Side-chain swaps in an antibody Fv against a PIN domain protein

The target was a putative nucleic acid-binding protein containing a PIN domain, from Rubrobacter radiotolerans: MALSSVSKAELYFGARKSERVGHNLSVLARFFGPFGSLVFDDRASEEYGVIRADLERAGTLVGPNELLIASIARSRDLTLISLNYRELSRVAGLRLQGFEG

The starting Fv, with each chain numbered sequentially: VH: DVQLQESGPSLVKPSQTLSLTCSVTGDSISNYAWSWIRKFPGNRLEYMGYVYGRDRTRYNPSLKSRISITRDTSKNQYYLDLNSVTTEDTATYYCANFQLEYWGQGTLVTVSA VL: DIVLTQSPATLSVTPGNSVSLSCRASQSVVDLLHWYQQKSHESPRLLIKYADELESGIPSRFRGRGRGTRFRLSINSVETEDFGMYFCQQNFDGKFTFGGGTKLEIK

Predicted complex (target, then binder):
Amino acid sequence: MALSSVSKAELYFGARKSERVGHNLSVLARFFGPFGSLVFDDRASEEYGVIRADLERAGTLVGPNELLIASIARSRDLTLISLNYRELSRVAGLRLQGFEG
Amino acid sequence: DVQLQESGPSLVKPSQTLSLTCSVTGDSISNYAWSWIRKFPGNRLEYMGYVYGRDRTRYNPSLKSRISITRDTSKNQYYLDLNSVTTEDTATYYCANFQLEYWGQGTLVTVSA
Amino acid sequence: DIVLTQSPATLSVTPGNSVSLSCRASQSVVDLLHWYQQKSHESPRLLIKYADELESGIPSRFRGRGRGTRFRLSINSVETEDFGMYFCQQNFDGKFTFGGGTKLEIK
Repeated sequence: MALSSVSKAELYFGARKSERVGHNLSVLARFFGPFGSLVFDDRASEEYGVIRADLERAGTLVGPNELLIASIARSRDLTLISLNYRELSRVAGLRLQGFEG
Repeated sequence: DVQLQESGPSLVKPSQTLSLTCSVTGDSISNYAWSWIRKFPGNRLEYMGYVYGRDRTRYNPSLKSRISITRDTSKNQYYLDLNSVTTEDTATYYCANFQLEYWGQGTLVTVSA
Repeated sequence: DIVLTQSPATLSVTPGNSVSLSCRASQSVVDLLHWYQQKSHESPRLLIKYADELESGIPSRFRGRGRGTRFRLSINSVETEDFGMYFCQQNFDGKFTFGGGTKLEIK
């Protein structure tokens, strides 16, 4: 199981704007430790074009970072962990696993 | 407005390949993803699979050795091939878009000697 | 595989009364649970998406609720055109499965 670097970027932003920056960065470092990182590479960029075009033709809104994350996951046929499961469920070819509330 | 319509033979013999066509109007099948679903006697629905992207597919694991879903963008059609059928493949077959919002009218296929 | 179990299998009701249909998932599908109606000789029709969102053109007497593993479809004041089959369907992990259906019939 791996995390996308786009997802890590959003979590780092959250930690940097929090009241306990140092503490929250330490929490993230421990949380990230066992996971590999997936980057947005040329394989993902080709998937991005197809996914974005399909969603825009359908009038379906998906956030810009979620598009990058979906493209990474679909390019590698990987299971994606995200809280934005409704948006991502609109993308064919994804394997999703959401966090339970 | 997207419309889908199934076509193909209504009778297929055991061990043959069941082949169906879905004709799509109102949108290009080169976009999005497109599905096949079937309903058995007794009202059980089974999702069969879909085609997306550059002819990539995702199949129900119970069918993966026998099923093929392909498309022809020049005809705006996509296809179902189910190999080595038995009488247990008798069902009404539907084509639909990925999100199962638009369905064809269905076509009954009977597998019988 | 995620199994959807619908109950009851058959529900007999007098028009004007209200009913509730159950769908249980073998593991959480969060809210990626959808409801379909299928009348005799018709294709399935989407009623409710994402557990509780009414599809455009569907009467407000239909209402969905639930999250996780337990979902219900309610029909307030059943009308004669409501009789038929009702299916739940999930697409949580990109593997689409359907429940076994509930037949709604006149009492």

All structures and outcomes here came from computational predictions, and no affinity was measured.

The first trial, VH S30T with VL D93N/G94N, was strongly favored by the calculation. In CDR-L3, VL Asp93 and Gly94 had only grazed the target. VL Asn93 now lay against target Leu96 and Gln97 and hydrogen-bonded to the backbone of Gly98, while VL Asn94 bonded to the backbone of target Val91 and Leu94. An asparagine amide can both donate and accept hydrogen bonds, which suits exposed backbone. VH Thr30 merely brushed target Asp54, so the asparagines were the likelier source of the gain, though neither was tested alone. This design became the parent sequence.

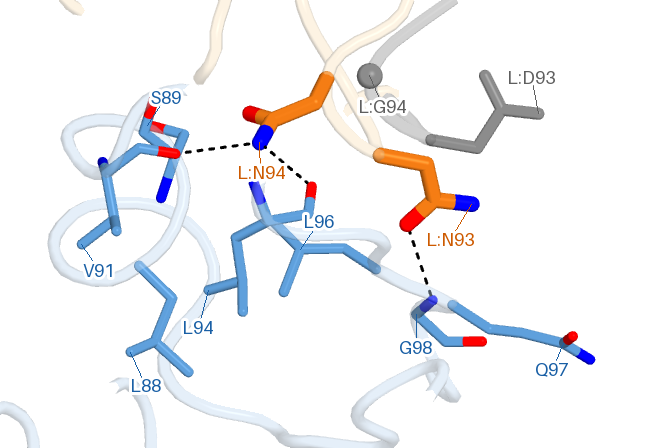
VL D93N/G94N near target Val91, Leu94, Leu96, Gln97 and Gly98, with old side chains in gray, new ones in orange and target residues in blue. Here and below, any dashes link polar atoms that lie close in one sampled model; a bond that most other predictions lack is treated as absent in the text.

In the second trial, VH N31A/Y32V with VL N93D was strongly disfavored. In CDR-H1, VH Ala31 still touched target Arg57 but lacked the asparagine's hydrogen bond to it. VH Tyr32 had reached target Asp54, Leu55, Ala58, Arg90 and Ala92, whereas valine met only Asp54. VL Asp93 shifted toward target Arg95 and Leu96, exchanging the backbone bond at Gly98 for one at Leu96. Any of these changes could have contributed.

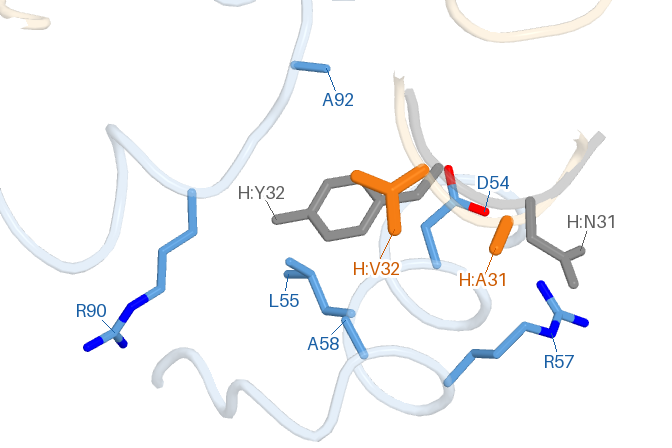
VH N31A/Y32V among target Asp54, Leu55, Arg57, Ala58, Arg90 and Ala92.

The third trial combined VH Q99Y with VL Y50S/N91T/F92Y, and the calculation disfavored it. VH Tyr99 gained contact with target Arg90 and a bond to its backbone. However, VL Tyr50 in CDR-L2 had rested against target Arg86 and bonded to Arg90, and the short serine scarcely reached Arg86. VL Thr91 made no lasting contact, and VL Tyr92 kept target Tyr85 but lost Gly98. The light-chain losses may have outweighed the heavy-chain gain.

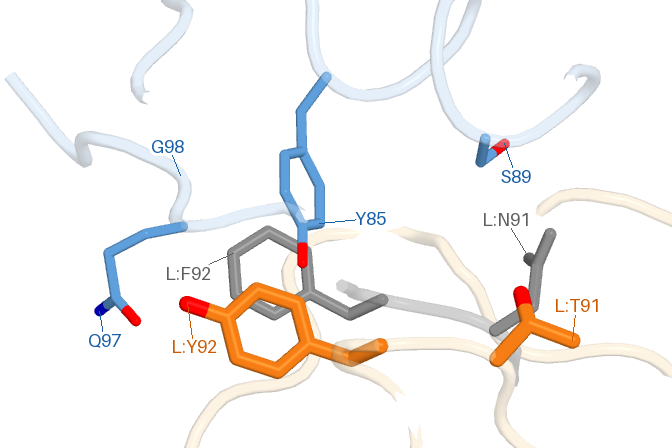
VL N91T/F92Y with target Tyr85, Ser89, Gln97 and Gly98.

VH R58K/F98L with VL Y50P, the fourth trial, was heavily disfavored. The model could not place this Fv reliably, so only the parent's contacts offered clues. VH Arg58 in CDR-H2 had formed a salt bridge with target Asp77 and a hydrogen bond to the backbone of Gly93. Lysine keeps the charge but lacks arginine's broad hydrogen-bonding head. The swaps also removed the ring of VH Phe98, which had covered target Val91 and Ala92 from CDR-H3, and that of VL Tyr50 beside target Arg86.

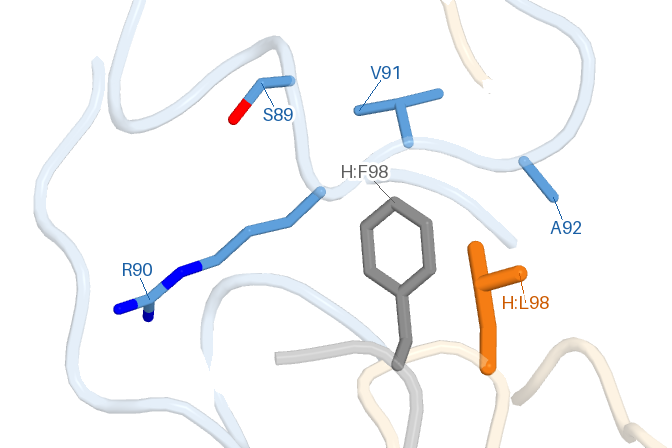
VH F98L with target Ser89, Arg90, Val91 and Ala92.

The fifth trial made VH R58P and VL Y50A/E53H/N91S, a set the calculation disfavored by a wide margin. Again no dependable binding mode emerged. Proline could not supply the polar bonds of VH Arg58, and it restricts the backbone. Both VL Tyr50 and VL Glu53 had engaged target Arg86, the latter through a salt bridge that a mostly neutral histidine would not be expected to keep.

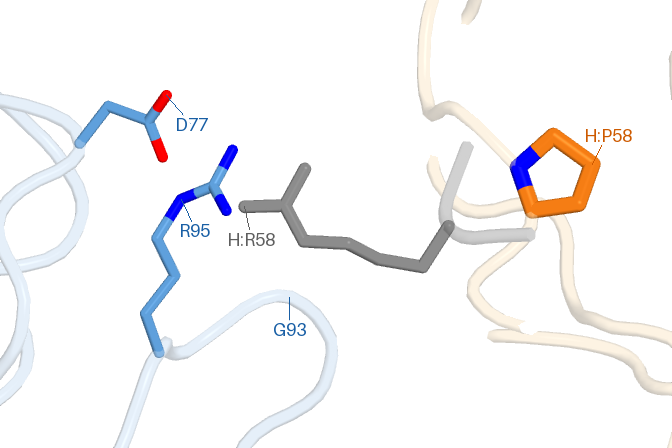
VH R58P, laid onto the parent's pose, with target Asp77, Gly93 and Arg95.

For the sixth trial, VH Y52L/R58Y with VL N91D/N94G, the result was also strongly unfavorable, and the complex remained uncertain. In the parent, VH Tyr52 lay across target Arg74, Ala92 and Gly93, a surface that plausibly suits a flat ring better than a branched leucine. VH Tyr58 had no positive charge for target Asp77, and VL Gly94 had no side chain to bond to the target backbone.

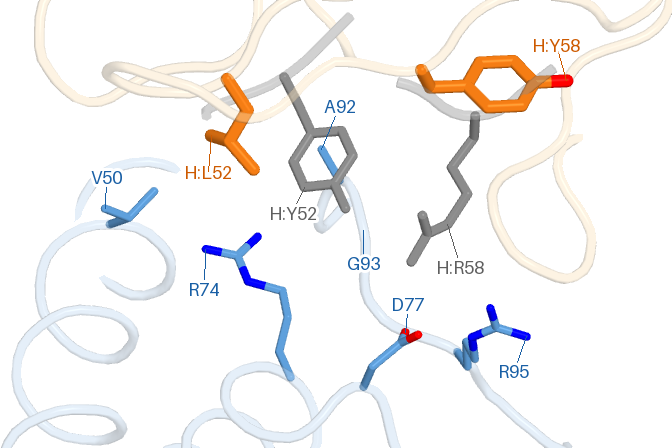
VH Y52L/R58Y near target Arg74, Asp77, Ala92, Gly93 and Arg95.

The seventh trial, VH N31P/Y32A/W34L with VL F92W, was favored. VH Pro31 gave up target Arg57, VH Ala32 touched only target Asp54, and VH position 34 had no stable target contact before or after. VL Trp92 met target Tyr85 and Gly98, as phenylalanine had, and VH Gln99 gained a bond to the backbone of target Ser89. The contacts did not readily explain the improvement, although a larger ring or a reshaped CDR-H1 may have helped. Evidently the broad reach of VH Tyr32 was dispensable in this setting. All four swaps entered the parent sequence.

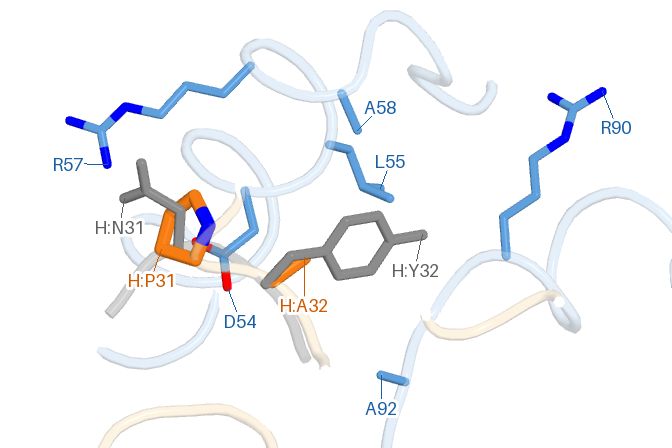
VH N31P/Y32A with target Asp54, Leu55, Arg57, Ala58, Arg90 and Ala92.

In the eighth trial, the calculation strongly disfavored VH Y50F with VL N93V. VH Phe50 still covered target Ala92 and Gly93 but, lacking a hydroxyl, lost the bond to the Gly93 backbone. VL Val93 only skimmed target Leu96 and Gln97 and lost the bond to Gly98, and neighboring VL Asn94 let go of target Val91. Both swaps removed polar groups that had paired with target backbone, a likely cause of the decline.

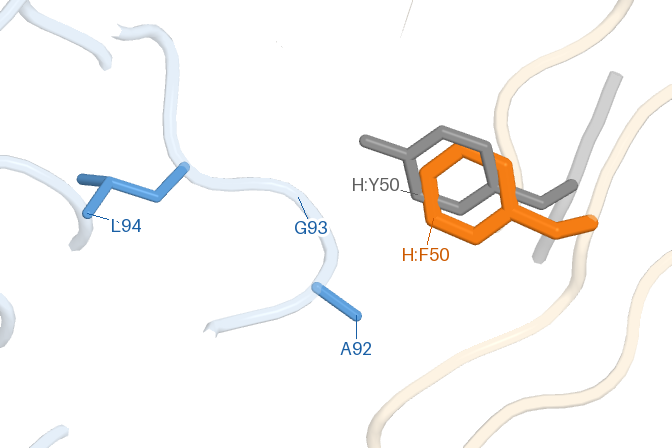
VH Y50F beside target Ala92, Gly93 and Leu94.

The ninth trial changed CDR-H2 with VH Y52Q/R56Y and was sharply disfavored. No trustworthy complex was predicted. VH Arg56 had made a salt bridge with target Glu47 and a bond to the backbone of Arg74, though it sat near that residue's positive charge. VH Gln52 removed the ring over target Ala92 and Gly93. Both trials replacing VH Tyr52 had left the placement unresolved, suggesting that the ring mattered, but each included other swaps.

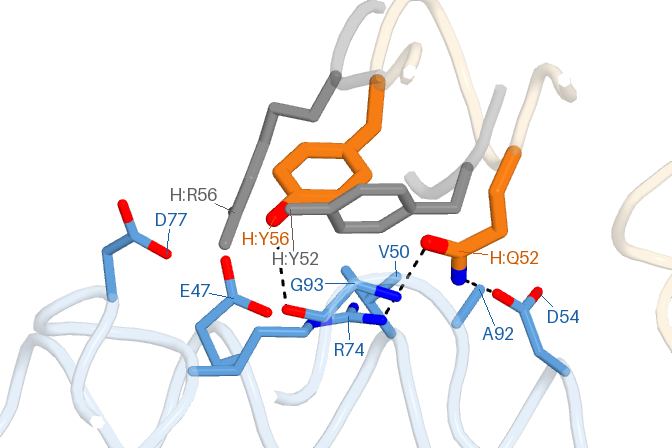
VH Y52Q/R56Y near target Glu47, Arg74, Ala92 and Gly93.

VH A32Y/T57K with VL W92F made up the tenth trial, which the calculation strongly disfavored. The restored VH Tyr32 reached beyond target Asp54 to Leu55 and Ala92, bonding to the latter's backbone. VH Lys57, like threonine, stayed off the target, and VL Phe92 kept the same partners as tryptophan. At target Glu100, a salt bridge from framework residue VL Arg67 gave way to a hydrogen bond from VL Ser28. These changes left the size of the drop largely unexplained.

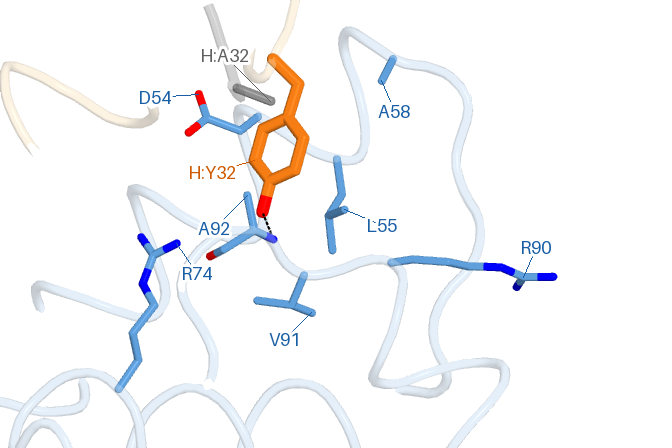
VH A32Y with target Asp54, Leu55, Ala58, Arg90 and Ala92.

The eleventh trial paired VH A32Y with VL N93D, and it too was heavily disfavored. VH Tyr32 added contacts with target Leu55, Ala58 and Ala92 and backbone bonds at Arg90 and Ala92. VL Asp93 bonded to the backbone of target Leu96 instead of Gly98, and VL Trp92 lost target Tyr85. Aspartate's side chain cannot normally donate a hydrogen bond as asparagine's does, which may have unsettled CDR-L3. The tyrosine's extra contacts had not secured a better prediction in either pairing.

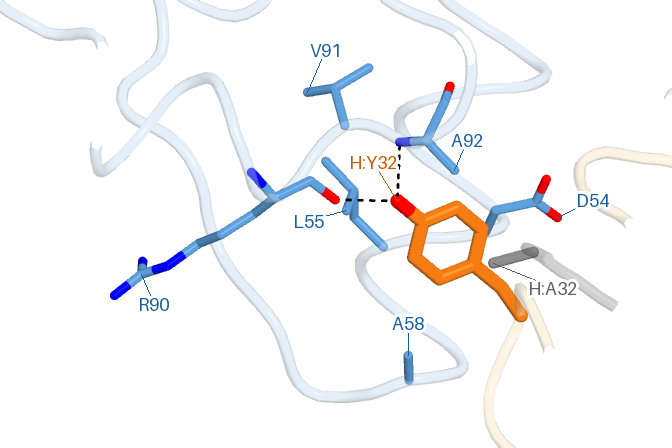
VH A32Y among target Asp54, Leu55, Ala58, Arg90, Val91 and Ala92.

The twelfth trial, VH P31I with VL N91R, was disfavored by a large margin. Neither new side chain held a target contact, and of the old pair only VL Asn91 had lightly touched target Ser89. Elsewhere, the light chain gained contacts with target Tyr85 and Ser89, but VL Asn93 no longer rested on target Leu96 and Gln97, and VH Gln99 lost its bond to target Ser89. The effect was probably indirect, perhaps through a bulky arginine displacing nearby loops.

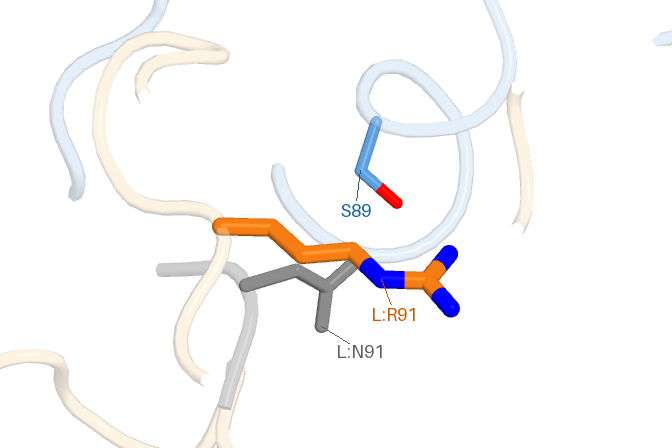
VL N91R near target Ser89.

In the thirteenth trial, VH R58I with VL Y50F/N91T was disfavored. VH Ile58 lost the arginine's links to target Asp77 and Gly93, though it also removed a positive charge near target Arg95. VL Phe50 kept target Arg86, bonded to it through backbone, and added Ser89. VL Thr91 stayed out of contact, while VH Phe98, VL Trp92 and VL Asn93 lost target Val91, Tyr85 and Leu96, respectively. The Fv could therefore still be placed without VH Arg58, although its polar bonds were probably useful.

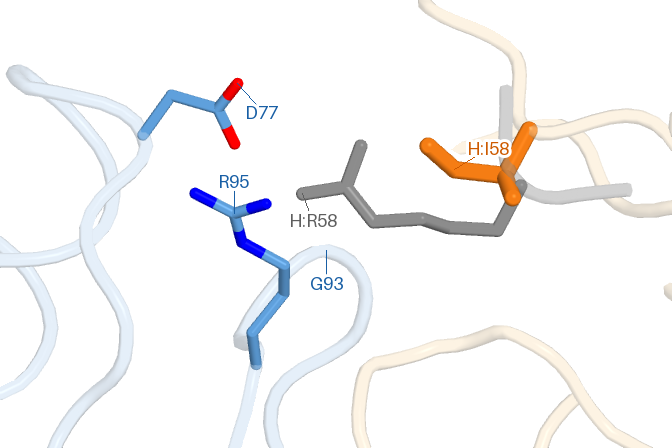
VH R58I with target Asp77, Gly93 and Arg95.

The calculation's verdict on the fourteenth trial, VH A33D/R56E, was favorable. VH Asp33 settled against target Ala92, which alanine had only grazed, despite lying near the like charge of target Asp54. VH Glu56 made no persistent contact, but the positive charge beside target Arg74 was gone, and VH Arg54 took over the salt bridge to target Glu47. VH Ile29 also met target Ala58, and VH Thr30 formed a backbone bond with target Arg57. Relieving repulsion while keeping Glu47 paired may have helped, though the swaps were not separated. Both joined the parent sequence.

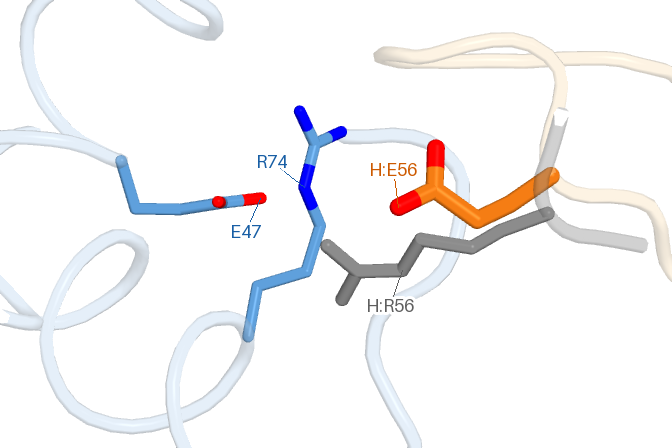
VH R56E with target Glu47 and Arg74.

The fifteenth trial, VH D33K with VL V30F, was strongly disfavored and gave no reliable complex. Lysine might have complemented target Asp54, but it is much longer than the aspartate that fitted against target Ala92. In CDR-L1, VL Val30 had sat against target Tyr85 and Glu100, where phenylalanine may have been too large. Crowding at either site was possible but unconfirmed.

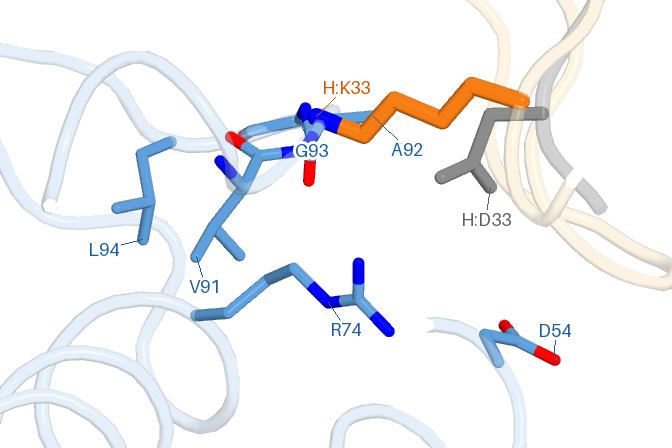
VH D33K, laid onto the parent's pose, near target Asp54, Arg74, Ala92 and Gly93.

The best design was thus that of the fourteenth trial, carrying VH S30T/N31P/Y32A/A33D/W34L/R56E and VL F92W/D93N/G94N. It had a confidently predicted interface and was strongly favored over the start: VH: DVQLQESGPSLVKPSQTLSLTCSVTGDSITPADLSWIRKFPGNRLEYMGYVYGRDETRYNPSLKSRISITRDTSKNQYYLDLNSVTTEDTATYYCANFQLEYWGQGTLVTVSA VL: DIVLTQSPATLSVTPGNSVSLSCRASQSVVDLLHWYQQKSHESPRLLIKYADELESGIPSRFRGRGRGTRFRLSINSVETEDFGMYFCQQNWNNKFTFGGGTKLEIK

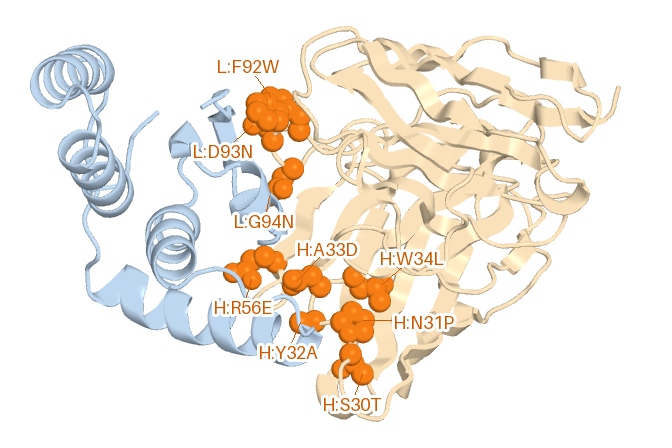
The final complex, with the target in pale blue, the binder in pale orange and side chains differing from the start as orange spheres.

Overall, the predictions favored aromatic cover and backbone hydrogen bonds along target residues 91 to 98. VH Tyr50, Tyr52 and Phe98 supplied rings around target Ala92, with the VH Tyr50 hydroxyl reaching target Gly93. VL Asn93 and Asn94 supplied neutral amides for the adjoining backbone, and VL Trp92 covered target Tyr85 and Gly98. Around this center, the preferred design matched charges: VH Arg58 with target Asp77, VH Arg54 with target Glu47, VL Asp31 and Glu53 with target Arg86, and VL Arg67 with target Glu100. It also kept VL Tyr50 against target Arg86, with small residues at VH 32 and 33 and glutamate at VH 56.

The predictions argued against removing those rings and amides, replacing VH Arg58 or VL Asn91, or adding bulk at VH 32, VH 33 or VL 30 in the later parents. Because every trial combined swaps, these preferences remained inferences about each position, and a design with more contacts was not necessarily one the calculation favored.